A binder for the PA2169 family four-helix-bundle protein has to fit a helical surface on which leucine, isoleucine, valine and alanine lie among charged and polar side chains. The chemical problem is to cover the nonpolar groups while leaving their polar neighbours either a partner or access to water. Here a nanobody is varied against that surface. All structures are computer models, and every effect on binding is a prediction drawn from them, not a measurement.

Target sequence: MGSAAKSLVETEGILRIVIEHLIDGQEGFQKLGESAKDETLKRLFLGESLKRAQFRGELESILHQEGVRDLHETGTAAGAFIRIWNGLAARLTGDDGILKAAEEAEHTVIEAYNDALSRDLPDPVKQVLAEQALWIVGRHNAIRSARENGTD

Starting nanobody: QVQLQESGGGTVQPGGSLKLSCSAAPEYTSRINAMGWFRQAPGQEREFVAGINLKTGSTYYADSVKGRFTISRDNAMNAVYLQMNSVKAEDTAVYYCAASELTYFLLRPGAYSYWGQGTQVTVSS

The two are predicted to dock like this:
Amino acid sequence: MGSAAKSLVETEGILRIVIEHLIDGQEGFQKLGESAKDETLKRLFLGESLKRAQFRGELESILHQEGVRDLHETGTAAGAFIRIWNGLAARLTGDDGILKAAEEAEHTVIEAYNDALSRDLPDPVKQVLAEQALWIVGRHNAIRSARENGTD
Amino acid sequence: QVQLQESGGGTVQPGGSLKLSCSAAPEYTSRINAMGWFRQAPGQEREFVAGINLKTGSTYYADSVKGRFTISRDNAMNAVYLQMNSVKAEDTAVYYCAASELTYFLLRPGAYSYWGQGTQVTVSS
């Protein structure tokens, strides 16, 4: 029965999409962290970049264990995602603009996780995605809280 | 940012009924994919009561309220309701409305990004 091979192909396609968004976030949050003036925001964003790299590695490890060898994903959506973040930050002064850009950009990655979790995935893979999504939601809440408290 | 407003709390006798309401401010409604109700009695952890997936219309209930409570929505007003029937003393709690950008894990408080202030429901004779 070809269930394992079929499951790998389907899982590969789904995970590559999420990985692309994680690469975008890793790069985008790196740039936002480098740009932030407030030290708390800087640590928040640089930490987010590191977590996105960690989550990316977890998904790539799943693909590697299933026999996928050539993981050549670049964030093909990265141009649009990063342009949105840089464009908003450039229009808004100070750390409030960076916070707003981060909040608006995070919605896209949450939708990518919703889409992935809607698919027919092995339960262990769903558990990994679930943990990552819940962490991202928690970070999204922290970014919103920082914005509401006024950091500029 | 999303602002949730609960109403409808109060005192009700055992076996009675109450209807709770929650609305979300319109500027963030496109981000909300699910809404739900949680409750917290003194000295207890916040627990899931009922939820609705706004994309599919699917509803979910904690075992302790299934058959007695009904969650529903009003898409025109971005509002959800909790109809509480056949209430028991154990239903006494502060009830919180919550909203999520996720469409899954709706039984977990960690899935919810936005929370109301809470409304007290007291079941007493």

Residues are numbered sequentially along each chain, not by an antibody scheme, and belong to the nanobody unless identified as the target's. Each trial modifies the incumbent, the best design so far, and is compared with it.

## Trial 1: E101R, L102I, A111V

These substitutions lie in CDR3, the loop that supplies most of the starting interface. E101 hydrogen-bonds to target H107, rests on target I110 and forms a salt bridge with target R144, while its backbone bonds to target N114. L102 packs against target V137, and A111 grazes target L134 and V137.

The variant is a poorer predicted binder. R101 keeps the backbone bond and pairs with target E106, and I102 moves to target A133 and L134, but CDR1 loses its contacts with target H107 and E111. Reversing the charge may disturb the surrounding polar network, though the three effects cannot be separated.

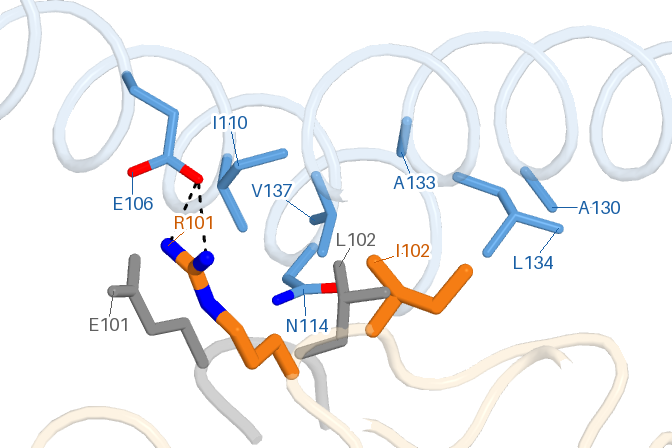
E101R and L102I near target E106, N114, L134 and V137, with old side chains gray, new ones orange and target residues blue. The close-ups each come from a single predicted structure, whose polar contacts are dashed; the text follows the consensus of the predictions, so the two can differ.

## Trial 2: R31L, G110F, A111I

In CDR1, R31 lies against target H107. In CDR3, the small G110 and A111 only brush target L134 and V137.

Predicted binding is much weaker. The nanobody shifts, placing L31 against target R144 and F110 against target Q127, A130 and L134. Hydrogen bonds from N33 to target E111 and from E101 to target H107 disappear. The added bulk may gain its packing at the expense of the original fit.

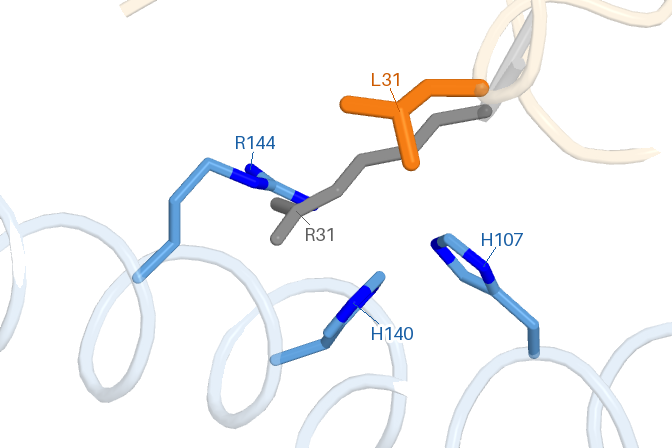
R31L with target H107, H140 and R144, the old binder superimposed on the new pose.

## Trial 3: L102T, F105Y, Y114W

Within CDR3, L102 contacts target V137, F105 covers target L117 and A130, and Y114 packs and hydrogen-bonds with target R144.

This combination makes a far poorer predicted binder, with no reliable bound pose. Bringing hydroxyl groups onto nonpolar surface is a plausible cost, but the larger tryptophan could also contribute.

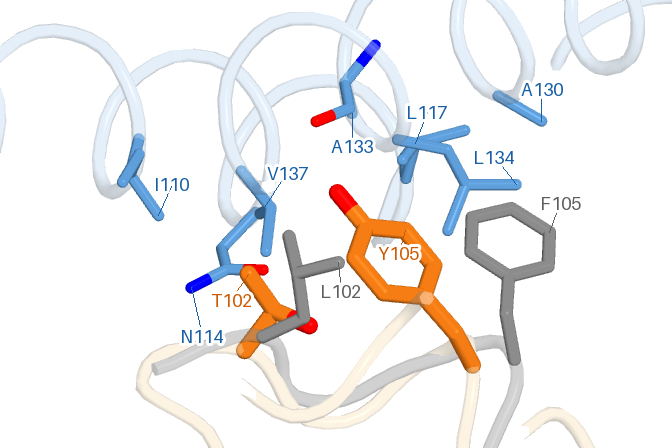
F105Y and L102T laid onto the earlier pose, near target L117, A130 and V137.

## Trial 4: Y28I

Y28 sits in CDR1 and makes no persistent contact with the target.

With isoleucine here, predicted binding is stronger, and the variant replaces the starting design as the incumbent. I28 has no steady contact either, although L102 gains packing against target I110. An indirect effect on loop conformation is possible, but the contacts do not establish one.

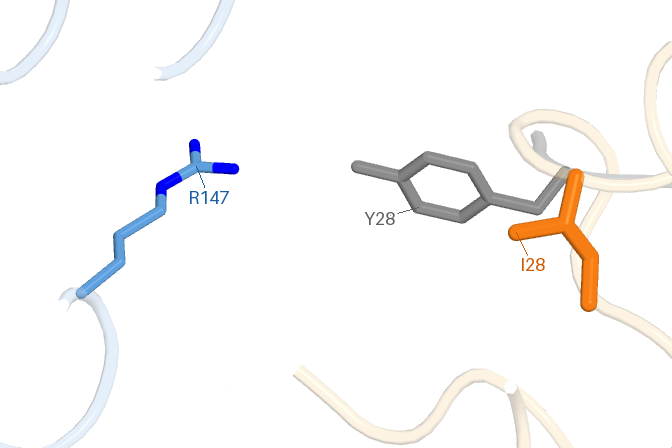
Y28I shown with target R147.

## Trial 5: S30Y, F105L

S30 in CDR1 lightly touches target H107, while the F105 ring lies on target L117 and A130.

The result is a better predicted binder, and both substitutions are carried forward. Y30 only grazes target E104, whereas L105 packs against target A130 and L134. A branched aliphatic side chain may suit that patch, but neither substitution is tested alone.

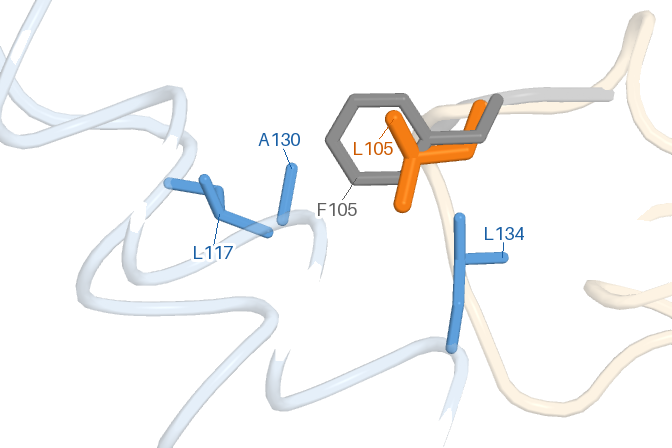
F105L with target L117, A130 and L134.

## Trial 6: E101H

In the incumbent, E101 hydrogen-bonds to target H107, contacts target I110 and bonds through its backbone to target N114.

Histidine weakens predicted binding. It keeps the contacts with target I110 and N114 and bonds to target H140, but merely packs against target H107, which now bonds to R31. Nearby, T103 loses a hydrogen bond to target N114. A flexible carboxylate probably suits this neighbourhood of target histidines and arginine better than a mostly neutral ring.

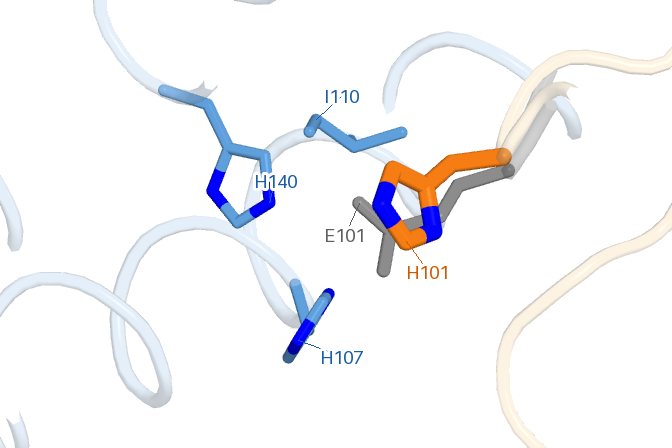
E101H with target H107, I110 and H140.

## Trial 7: K55R, S113A

K55 in CDR2 has no steady partner. S113 in CDR3 hydrogen-bonds through its backbone to target R144.

Predicted binding is essentially unchanged, so the incumbent stays. R55 forms salt bridges with target E111 and D115, but A113 makes only glancing contacts, and Y112 loses its backbone bond to target N141. Gains and losses may cancel, or the salt bridges may be worth little in competition with water.

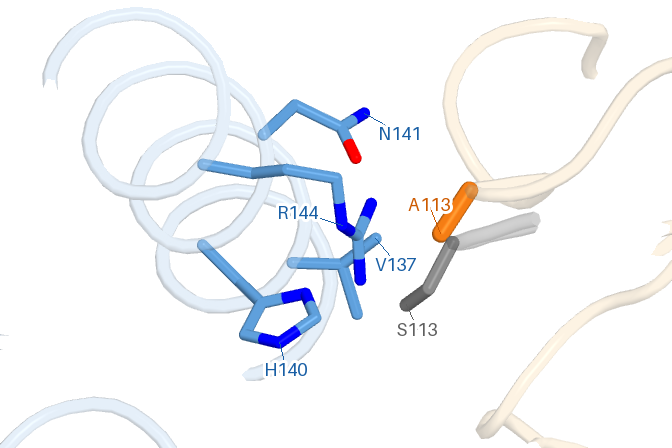
S113A with target V137, H140, N141 and R144.

## Trial 8: E101R, L105G, S113A

E101 engages target H107, I110 and N114. L105 covers target A130 and L134, and the S113 backbone bonds to target R144.

The variant is a much poorer predicted binder and cannot be placed confidently on the target. Glycine removes the packing side chain at 105 and loosens the loop, which may compound the charge reversal at 101.

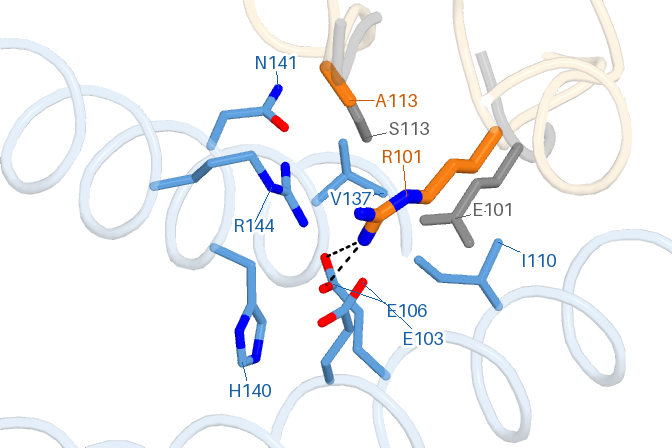
E101R and S113A with target E106, I110, N141 and R144.

## Trial 9: N53D, R108G

N53 in CDR2 makes no lasting contact. R108 in CDR3 forms a salt bridge with target E131 and lies along target L134.

Predicted binding becomes weaker, and neither new residue holds a target contact. Arginine offers both a charged tip and a hydrocarbon stem, a good match for an acid beside a leucine. Its loss is the likelier cause, although D53 may contribute.

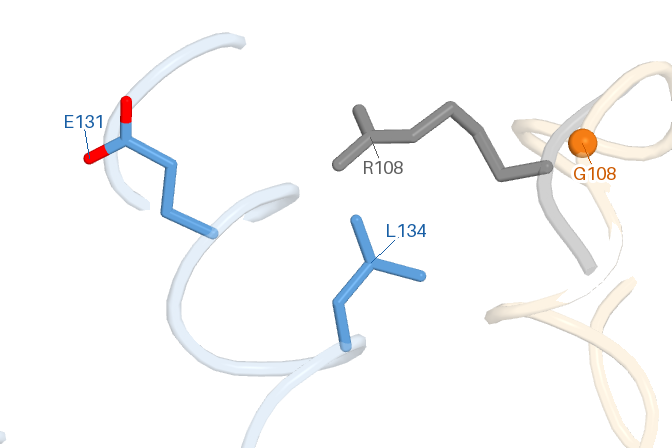
R108G with target E131 and L134.

## Trial 10: G110L

G110 sits at the fringe of the interface, just touching target L134 and V137.

Leucine leaves predicted binding about where it was and is not retained. It only brushes the same residues and target N141, while T103 loses its packing on target N114. There seems to be room for a side chain here, but little for it to grip.

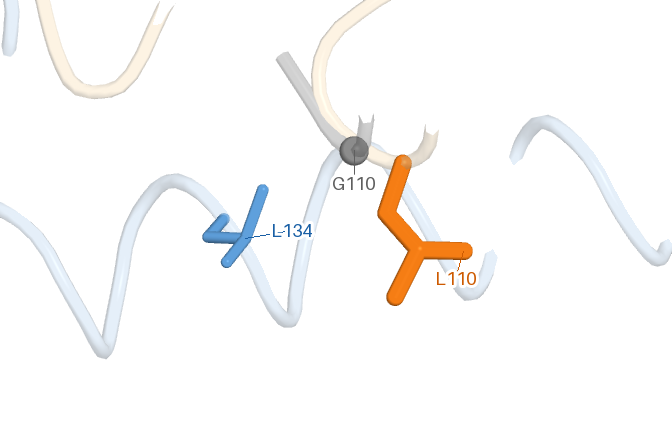
G110L beside target L134.

## Trial 11: E101R, R108G, Y112W

E101 contacts target H107, I110 and N114, and R108 contacts target E131 and L134. Y112, also in CDR3, makes a backbone hydrogen bond to target N141.

Together the substitutions give far weaker predicted binding, and no dependable pose emerges. E101R and R108G have each appeared in poorer variants already, so losing both charge matches is a reasonable explanation. The part played by tryptophan is unknown.

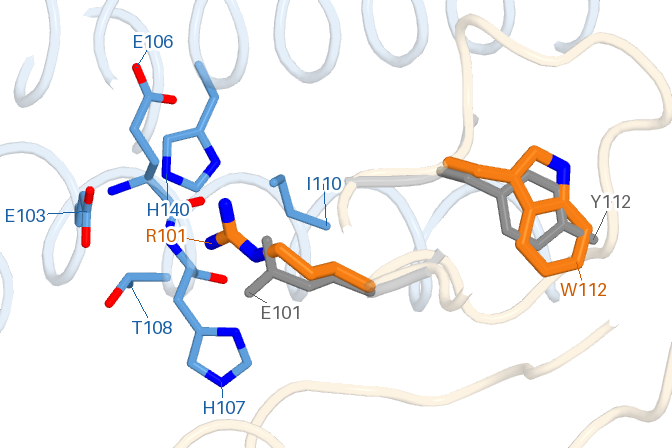
E101R and Y112W laid onto the earlier pose, near target E106, H107, I110 and H140.

## Trial 12: L105Q, Y112S, S113R

L105 packs against target A130 and L134, while the backbones of Y112 and S113 bond to target N141 and R144, respectively.

A much poorer predicted binder results, with an uncertain pose. R113 could be repelled by target R144, and removing the ring at 112 could alter the loop's shape, but there are no reliable contacts against which to check either idea.

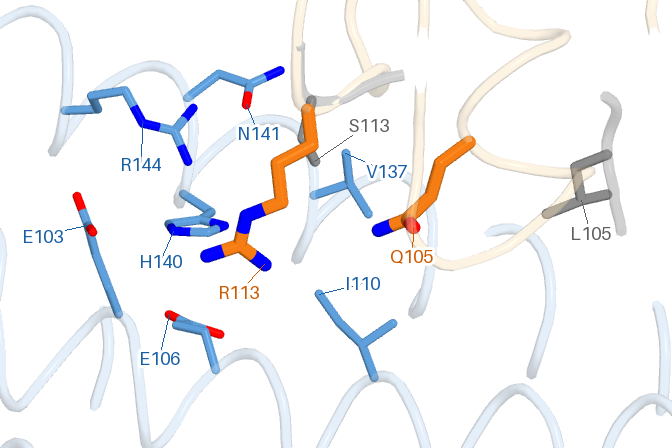
L105Q and S113R laid onto the earlier pose, with target V137, H140, N141 and R144.

## Trial 13: S113E

This substitution puts an acid in place of the serine whose backbone bonds to target R144.

Predicted binding is weaker. E113 packs against target V137 and N141, losing the backbone bond and forming no salt bridge with target R144. Partly burying a carboxylate without a partner is probably costly, even with an opposite charge nearby.

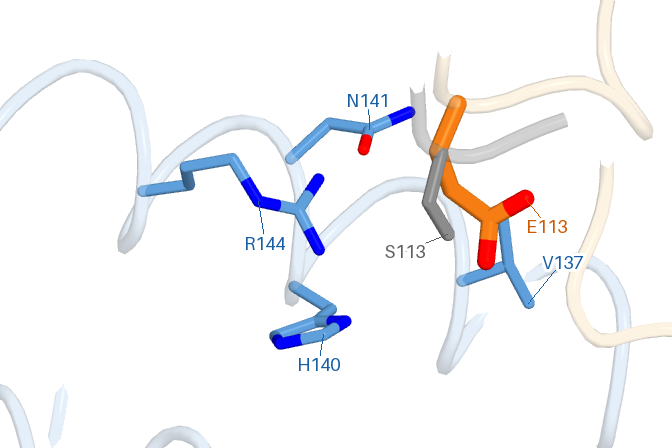
S113E with target V137, H140, N141 and R144.

## Trial 14: L102R, A111I

L102 rests on target I110 and V137, and A111 skims target L134 and V137.

The pair yields a far poorer predicted binder that has no well-defined pose. Arginine at 102 would push a charge into a nonpolar patch. Crowding at 111 is also possible, since every variant with a larger residue there has fared worse.

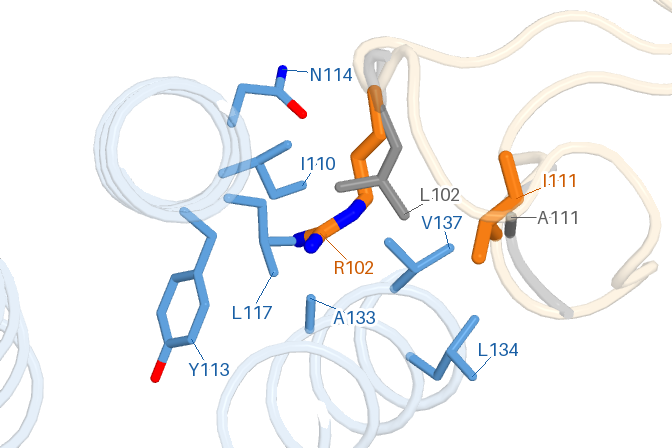
L102R and A111I laid onto the earlier pose, near target I110, A133, L134 and V137.

## Trial 15: I28Y, R108G, S113A

I28, which has no steady contact, reverts to tyrosine. R108 engages target E131 and L134, and the S113 backbone bonds to target R144.

Predicted binding is much weaker. A113 preserves the backbone bond, while Y28 and G108 hold no contacts. The likely explanation combines the loss of the arginine with the reversal of a substitution that helped on its own.

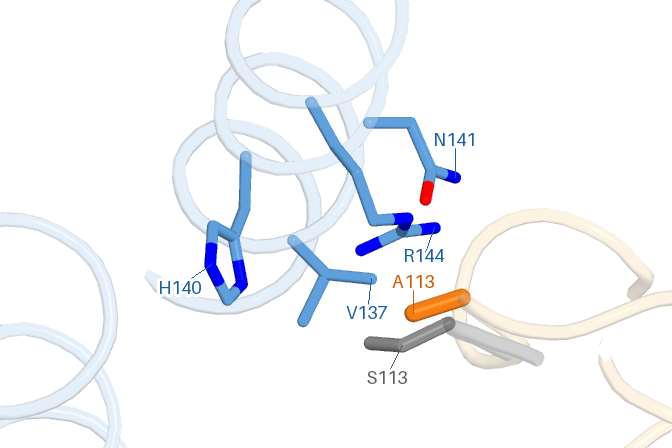
S113A near target V137, H140, N141 and R144.

## Trial 16: Y104F, Y114S

Of these CDR3 tyrosines, Y104 packs against target L117 and S118, whereas Y114 now only grazes target R144.

The variant is a poorer predicted binder. F104 spreads over target N114, L117, A130 and A133, and S114 has no steady contact. The contacts do not explain the decline, which may reflect the missing hydroxyl at 104 or lost support for the loop at 114.

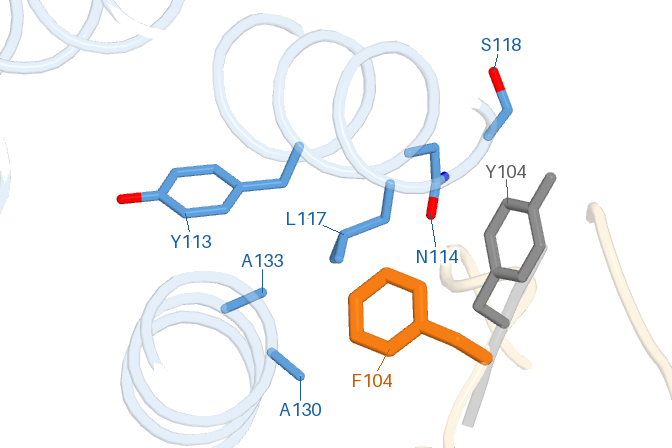
Y104F with target N114, L117, S118, A130 and A133.

## Trial 17: N53R, L105R, S113A

N53 has no steady partner, L105 lies on target A130 and L134, and S113 bonds through its backbone to target R144.

Predicted binding is stronger, and all three substitutions enter the incumbent. R105 keeps the leucine's packing partners, hydrogen-bonds to target Q127 and both packs and forms a salt bridge with target E131. Y104 gains a hydrogen bond to target K126, although N33 loses its bond to target E111 and T103 its backbone bond to target N114. R53 has no steady contact and A113 only light ones. R105 is therefore the likeliest contributor, covering nonpolar surface with its stem while its tip reaches polar partners, though it is not tested alone.

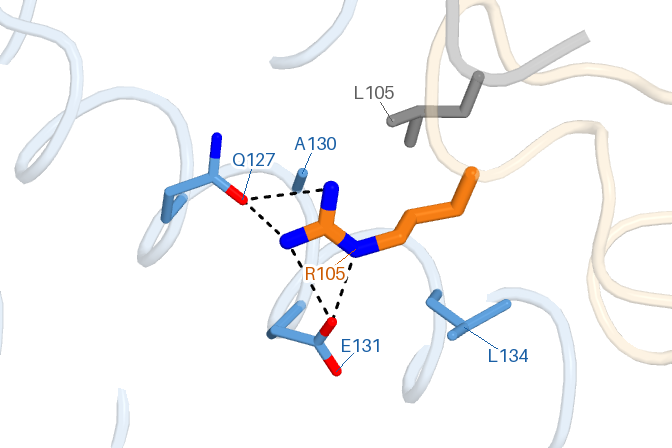
L105R with target Q127, A130, E131 and L134.

## What the target asks of a binder

The best design is that of trial 17, a far better predicted binder than the start, with a confidently modelled interface. It carries Y28I, S30Y, N53R, F105R and S113A.

Final sequence: QVQLQESGGGTVQPGGSLKLSCSAAPEITYRINAMGWFRQAPGQEREFVAGIRLKTGSTYYADSVKGRFTISRDNAMNAVYLQMNSVKAEDTAVYYCAASELTYRLLRPGAYAYWGQGTQVTVSS

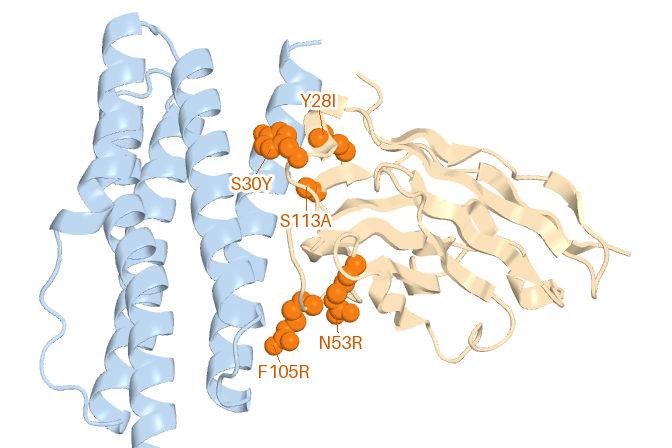
The final complex, with the target pale blue, the nanobody pale orange and side chains that differ from the start as orange spheres.

The predictions favor a CDR3 that covers the nonpolar centre of the site and pairs with its polar rim. Leucine at 102 fits among target I110, A133, L134 and V137. Tyrosine at 104 covers target L117 and A130 while bonding to target K126, and arginines at 105 and 108 lie across target L134 to reach target E131. Glutamate is preferred at 101, where it pairs with target R144 in the final model despite the nearby target E106. T103 and the E101 backbone bond to target N114, and the Y112 backbone to target N141. In CDR1, Y30 and R31 pack against target H107, and isoleucine is favored over tyrosine at 28 without a steady contact.

The models disfavor histidine at 101 and glutamate at 113, where a small serine or alanine suffices. Less certainly, because the evidence comes from combined substitutions, they argue against arginine at 101, polar or charged residues at 102, glycine at 105 or 108, and extra bulk at 111.